# Designing a minibinder for a YCII-related domain

A tyrosine sits on a helix of this bacterial YCII-related domain-containing protein, with a valine nearby and acidic side chains along one flank. Our 90-residue helical minibinder starts out lying across this surface.

Target: MPEYLLLMHNDIPQRGEEGNANAWGDYLGGLQAADILEGGSAIGTGICVRKQGVAPPIAAHLSGYLRIQAEDLDEARTYLVGNPVYEAGGTVEIRELPRTD

Starting binder: HNVPGDTPEEQEEREILYGIVREQIKILRDFLMDEEKYSKEDVIKLAKQMLKARGLMKKIERDPDIKKLKKEVKELTKSFIKLMKKVLSN

Predicted complex (target, then binder):
Amino acid sequence: MPEYLLLMHNDIPQRGEEGNANAWGDYLGGLQAADILEGGSAIGTGICVRKQGVAPPIAAHLSGYLRIQAEDLDEARTYLVGNPVYEAGGTVEIRELPRTD
Amino acid sequence: HNVPGDTPEEQEEREILYGIVREQIKILRDFLMDEEKYSKEDVIKLAKQMLKARGLMKKIERDPDIKKLKKEVKELTKSFIKLMKKVLSN
Repeated sequence: MPEYLLLMHNDIPQRGEEGNANAWGDYLGGLQAADILEGGSAIGTGICVRKQGVAPPIAAHLSGYLRIQAEDLDEARTYLVGNPVYEAGGTVEIRELPRTD
Repeated sequence: HNVPGDTPEEQEEREILYGIVREQIKILRDFLMDEEKYSKEDVIKLAKQMLKARGLMKKIERDPDIKKLKKEVKELTKSFIKLMKKVLSN
């Protein structure tokens, strides 16, 4: 089954409106119970590095990621319902993780 | 709902799970065809029910009818996305 990356942004319109621990627990628990959650983490600060020259700045707008299974992008999109960032009006970016057999 | 190599007990369990999946699909279809206004809570409930159905379908992945079930859920997913846009949009 294909995998998708959910990238939570830090652009919630009203600061402090992101979900609490209970909302995240309910959301992640549902994905786990359906056996579609493969992993995830908060994303903190960092650096960009290149061998030579000036590297671009980090993608500072990213606050976390989830790795999920879905048949296609339409299915993956439905997994935003209940996501605390999405429900608070923030952005969740959905990217396919293509297989590299 | 025969899968080669299954014991009679495994076949019975799979038939029960198939029936549960069919009922979940029917419930989802009936909700999505309703002309009533949906609350945010209704959409969240429907999303959870779709997620449960998909989880159960993974348990019967070897069922000969799994492709048909996946097609039905794919169509419900399109209808659900329209509902998401209507109810949960900013």

Structures and outcomes here come from computation, with no assay behind them. Each trial mutates the best binder so far, called the template, and is compared with it.

## Around the target's Y79 and V81

Q: What does L51->V with R54->D do to the predicted strength of the complex?

A: Weakens it greatly. On helix 2, L51 packs against the target's G30, L31, A34, I36 and Y79, while R54 lies on Y79 and forms a salt bridge with E75. The variant has no reliable pose. Lost hydrophobic reach and charge repulsion could both contribute.

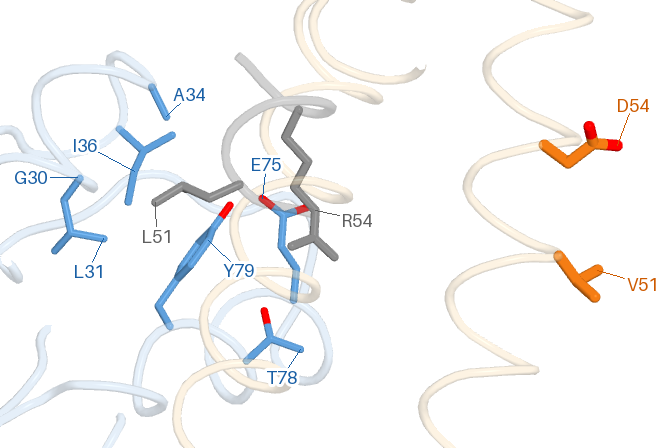
L51->V and R54->D overlaid on the template's pose near target A34, E75 and Y79, with old side chains gray, new ones orange and target residues blue. In every panel, a dashed line is a polar contact in that particular model; only those that persist from model to model count as bonds in the text.

Q: R54->F with K78->N: keep or toss?

A: Toss; predicted binding is far worse, with no dependable placement. Phenylalanine cannot replace the salt bridge to target E75. K78 on helix 3 only grazes target D74, but its share cannot be separated out.

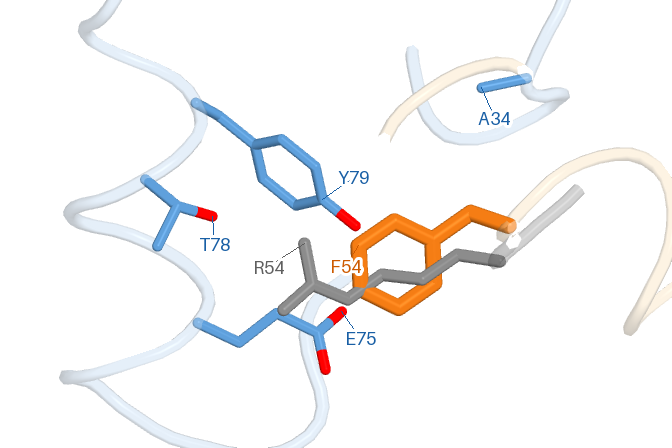
R54->F beside target E75, T78 and Y79.

Q: What verdict would you give V43->A with A47->V?

A: Favourable; predicted binding goes up, and this becomes the template. Both helix 2 positions still touch target V81, but the pose shifts. Helix 1 gains salt bridges, from R22 to target E71 and R29 to target D72, while the binder's I44 leaves V81 and K70 leaves E71. Redistributing bulk may let the binder settle differently.

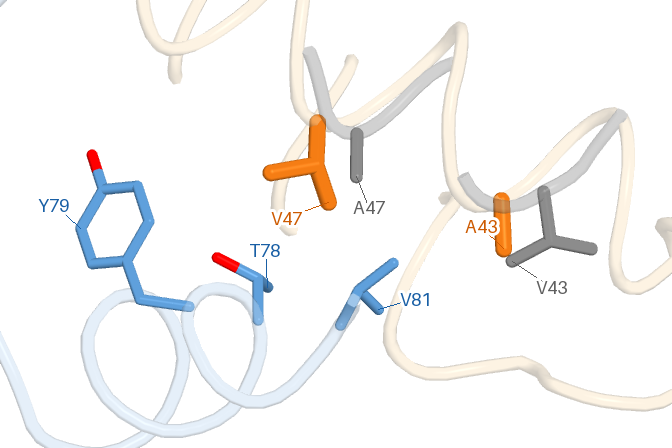
V43->A and A47->V near target T78, Y79 and V81.

Q: Do M50->S and I81->V make the binder stickier?

A: Yes, the model predicts so, and both join the template. M50 on helix 2 rests on target T78 and Y79, whereas serine just brushes Y79. Binder position 81 now has no stable contact with either side chain. The binder's R29 gains target T78, and its E35 reaches V81 and hydrogen-bonds to Y86, perhaps because less bulk allows a closer fit.

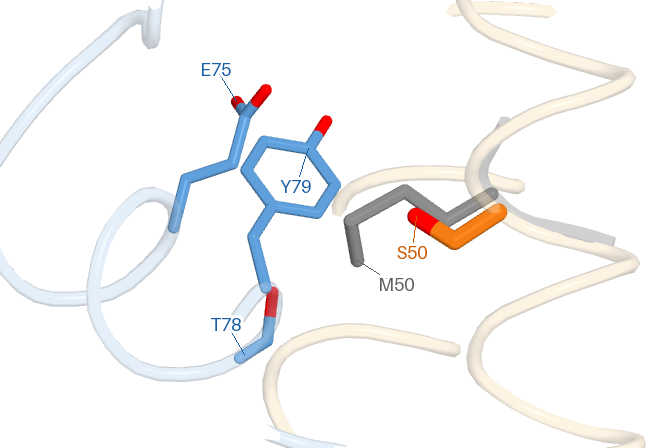
M50->S beside target E75, T78 and Y79.

## The edges and middle of the site

Q: How do R22->K and E35->D affect the complex?

A: They weaken it sharply in the prediction. R22 loses its salt bridge to target E71, and loop residue 35 loses target V81 and Y86. Both charges are preserved, so shorter reach or altered geometry may be responsible.

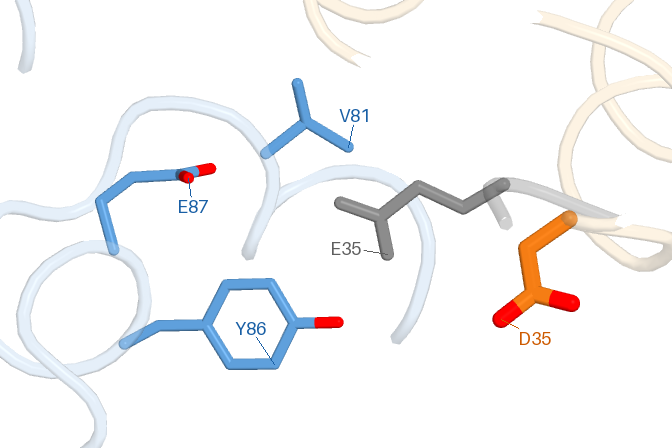
E35->D near target V81, Y86 and E87.

Q: L32->Q with V47->Y: keep or toss?

A: Toss; modelled binding worsens greatly, and the pose becomes uncertain. In the template, L32 on helix 1 leans on target T78, and V47 sits against Y79 and V81. Added polarity at 32 or crowding at 47 could spoil that packing.

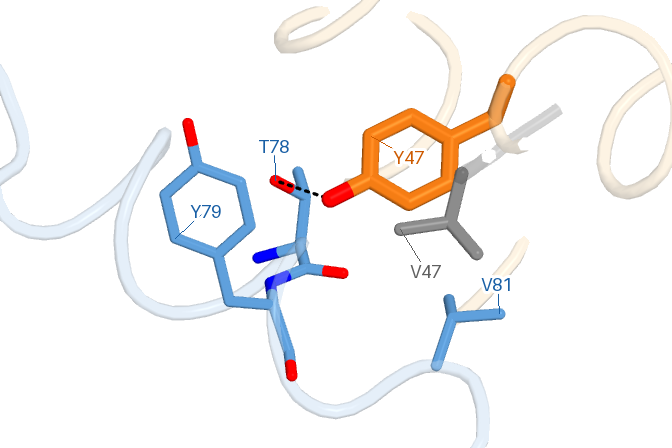
V47->Y beside target T78, Y79 and V81.

## Outlying positions and the helix 1 face

Q: What is the verdict on K78->R?

A: Strongly unfavourable; predicted binding drops and no convincing pose remains. The binder's K78 has no lasting target contact, so contacts don't explain this. It also cautions against blaming R54->F alone earlier.

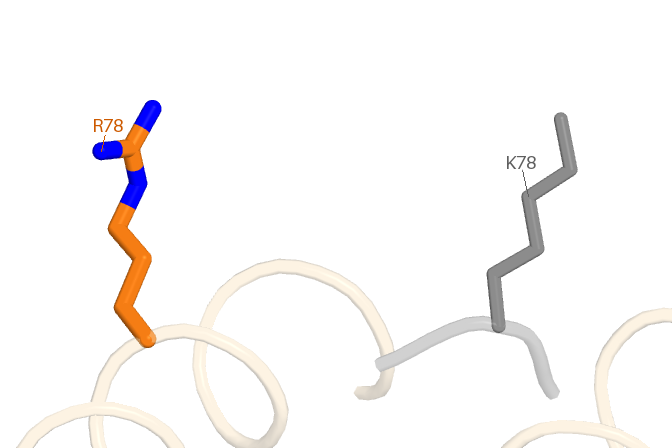
K78->R overlaid on the template's pose, with no target residue close enough to draw.

Q: Does R62->Y make the binder stickier?

A: No, it is predicted to be far less sticky. R62 on helix 2 pairs with target D35, which neutral tyrosine does not hold. The binder's E35 also loses packing against target V81 and Y86, though K40 gains a salt bridge to E87.

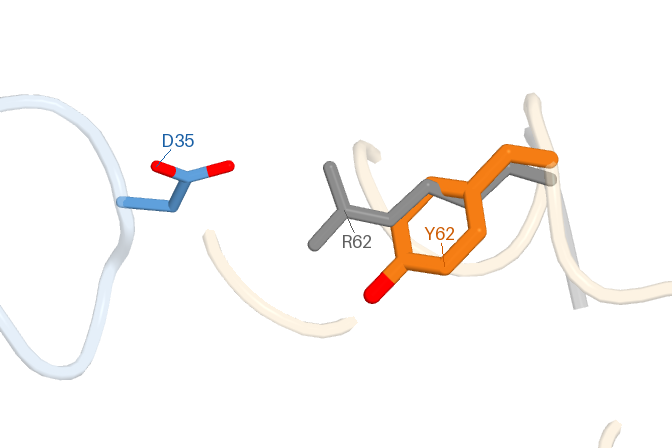
R62->Y near target D35.

Q: What does M33->F do to the complex?

A: Weakens it, by the model's estimate. M33 on helix 1 lies against target D74 and R77, which phenylalanine scarcely reaches. A flexible chain probably follows this surface better than a rigid ring.

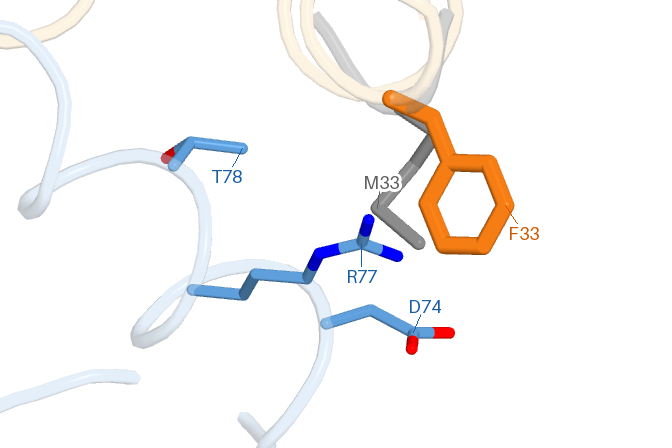
M33->F beside target D74, R77 and T78.

Q: G19->K: keep or toss?

A: Toss; computed binding is much worse, and the binder has no settled position. Its G19, on helix 1, makes no consistent target contact, leaving the cause unclear.

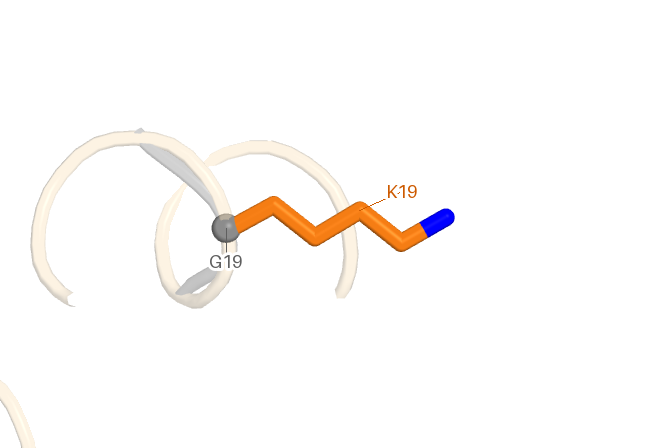
G19->K overlaid on the template's pose, with no target residue close enough to draw.

## Against the target's T78 and its neighbours

Q: How would you judge R29->V with L32->E?

A: Very unfavourable for predicted binding, with no trustworthy pose. R29 forms a salt bridge with target D72 and stretches along D74, E75 and T78. Valine lacks that charge and length, while glutamate at 32 brings negative charge toward an acidic surface.

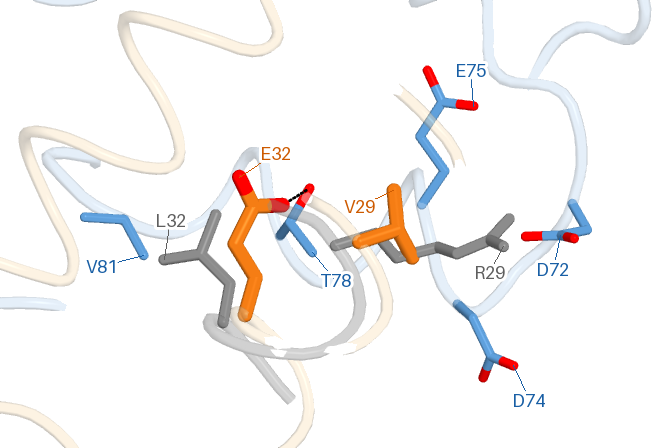
R29->V and L32->E near target D72, D74, E75 and T78.

Q: Do V47->I and L51->S make the binder stickier?

A: No, far less sticky in the model, which cannot place it reliably. Serine gives up leucine's broad hydrophobic contact around target A34 and Y79, and isoleucine adds bulk by V81. Either could matter.

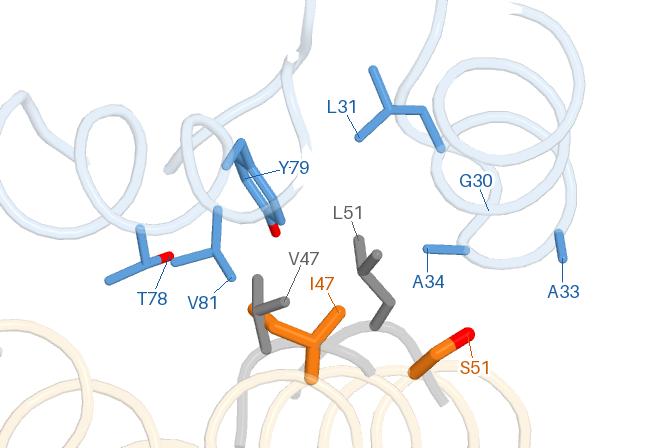
V47->I and L51->S near target A34, Y79 and V81.

Q: What does L32->I do to the complex?

A: Weakens it, as predicted here. Isoleucine still touches target T78, and the binder's M33 shifts onto T78 from D74. The binder's R29 loses target E75, and its E35 loses V81. Branching nearer the backbone may nudge helix 1.

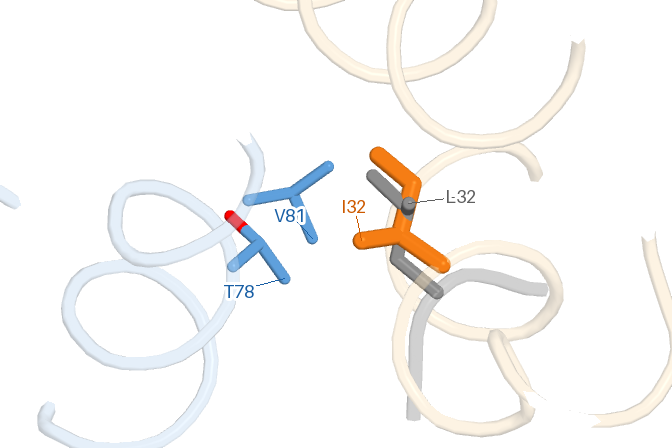
L32->I beside target T78 and V81.

## Helix 2 and the loop before it

Q: M57->A: keep or toss?

A: Keep; predicted binding improves, making this the template. Neither side chain at this helix 2 position holds a target contact. Yet the binder's R22 gains packing against target E71, I44 against V81, and K58 against M1. Removing bulk may indirectly help these neighbours and more distant residues settle.

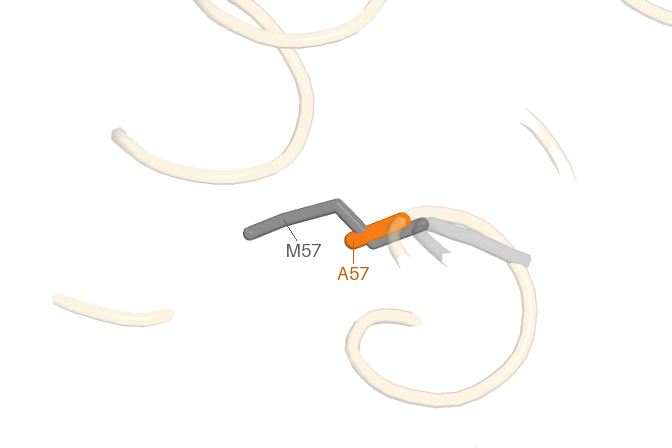
M57->A, with no target residue close enough to draw.

Q: What verdict goes to L32->H with E35->M?

A: Unfavourable; expected binding falls steeply, leaving the pose unresolved. Histidine puts a polar ring where leucine meets target T78, and methionine cannot reproduce glutamate's hydrogen bond to target Y86.

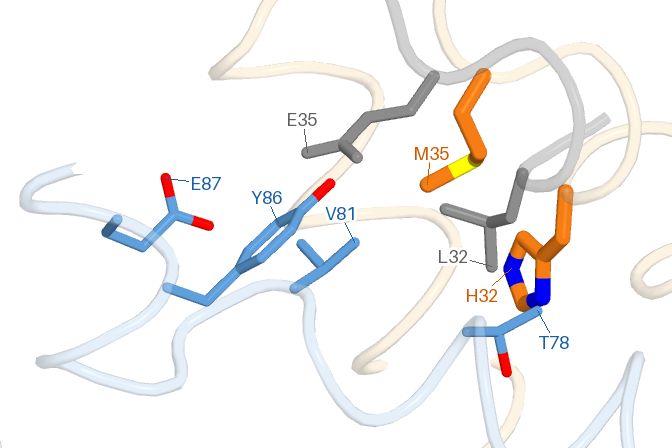
L32->H and E35->M near target T78, V81, Y86 and E87.

Q: Does E35->Q make the binder stickier?

A: No, much less sticky in the prediction. Glutamine keeps the packing and hydrogen bond with target Y86 and removes a like charge near E87, but loses V81. The binder's I44 also leaves V81, and R22 loses packing on E71. The Y86 bond alone is apparently not enough.

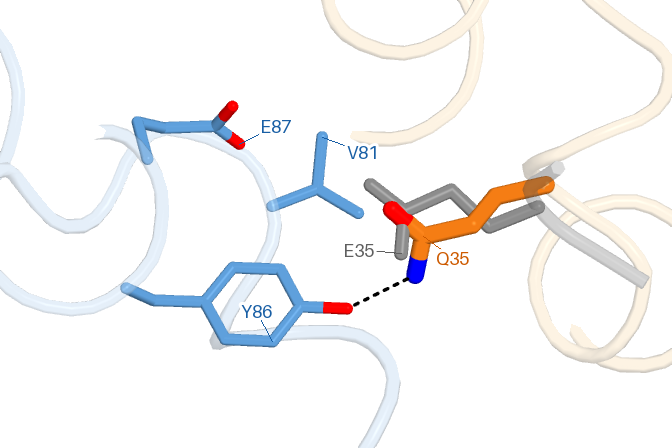
E35->Q beside target V81, Y86 and E87.

Q: What do A43->Y and K58->D do to the complex?

A: They weaken it severely in the model, and no clear pose emerges. K58 touches target M1, hydrogen-bonds to Q69 and the D35 backbone, and pairs with D35's charge. Aspartate would likely repel D35, while tyrosine at 43 may crowd target V81.

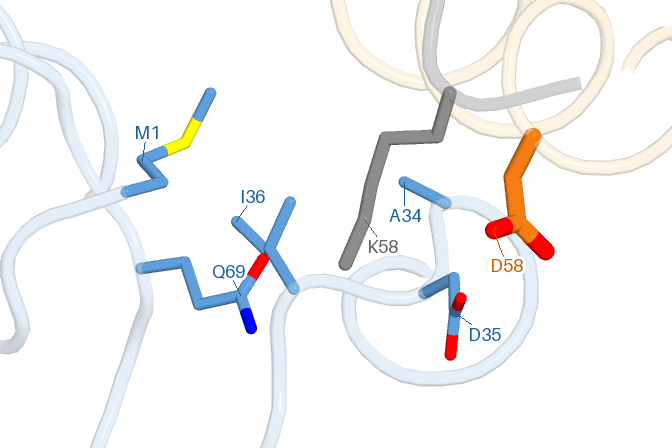
K58->D near target M1, D35 and Q69.

Q: K58->Y: keep or toss?

A: Toss; predicted binding worsens greatly. Tyrosine still rests on target D35 but loses the salt bridge, the hydrogen bonds and the M1 contact. Packing alone seems a poor substitute for lysine's charged tip.

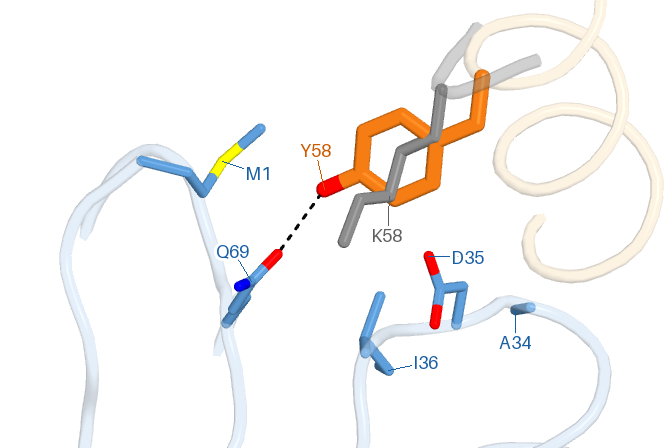
K58->Y near target M1, D35 and Q69.

## What this target wants

The best design carries V43->A, A47->V, M50->S, I81->V and M57->A. It is predicted to bind far better than the start, with a confidently modelled interface.

Final binder: HNVPGDTPEEQEEREILYGIVREQIKILRDFLMDEEKYSKEDAIKLVKQSLKARGLAKKIERDPDIKKLKKEVKELTKSFVKLMKKVLSN

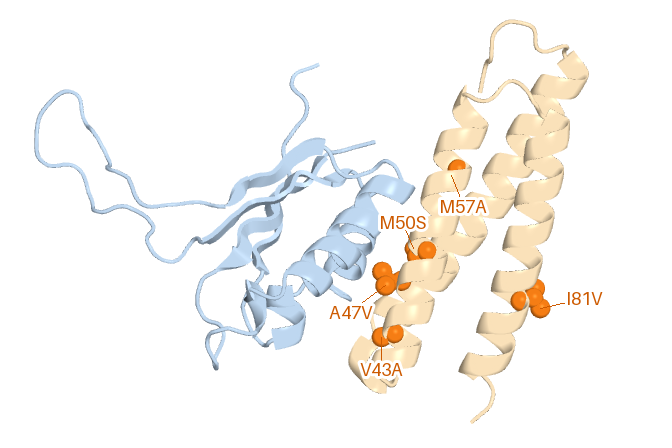
The final complex, with the target pale blue, the binder pale orange and side chains changed from the start as orange spheres.

The predictions favor a compact hydrophobic centre: binder L51 against target G30, A34 and Y79, V47 against Y79 and V81, and I44 against V81. On helix 1, they favor leucine at 32 against target T78 and flexible methionine at 33 against D74 and R77. In the loop, glutamate at 35 reaches target V81 and Y86.

Around this centre, they favor long, positive side chains facing the target's acids: R22 to E71, R29 to D72, R54 to E71 and E75, K58 and R62 to D35, and K40 to E87. Single mutations support K58 and R62; evidence for the rest comes from paired mutations or contacts alone.

Smaller residues at binder positions 43, 50, 57 and 81 accompany the predicted gains, though only A57 is tested alone. Avoid trading the charged contacts for aromatic rings or acids, or shrinking L51. Even conservative swaps at 32, 35 and 78 fare worse in the model, and G19 shows that a position without target contacts is not necessarily free to change.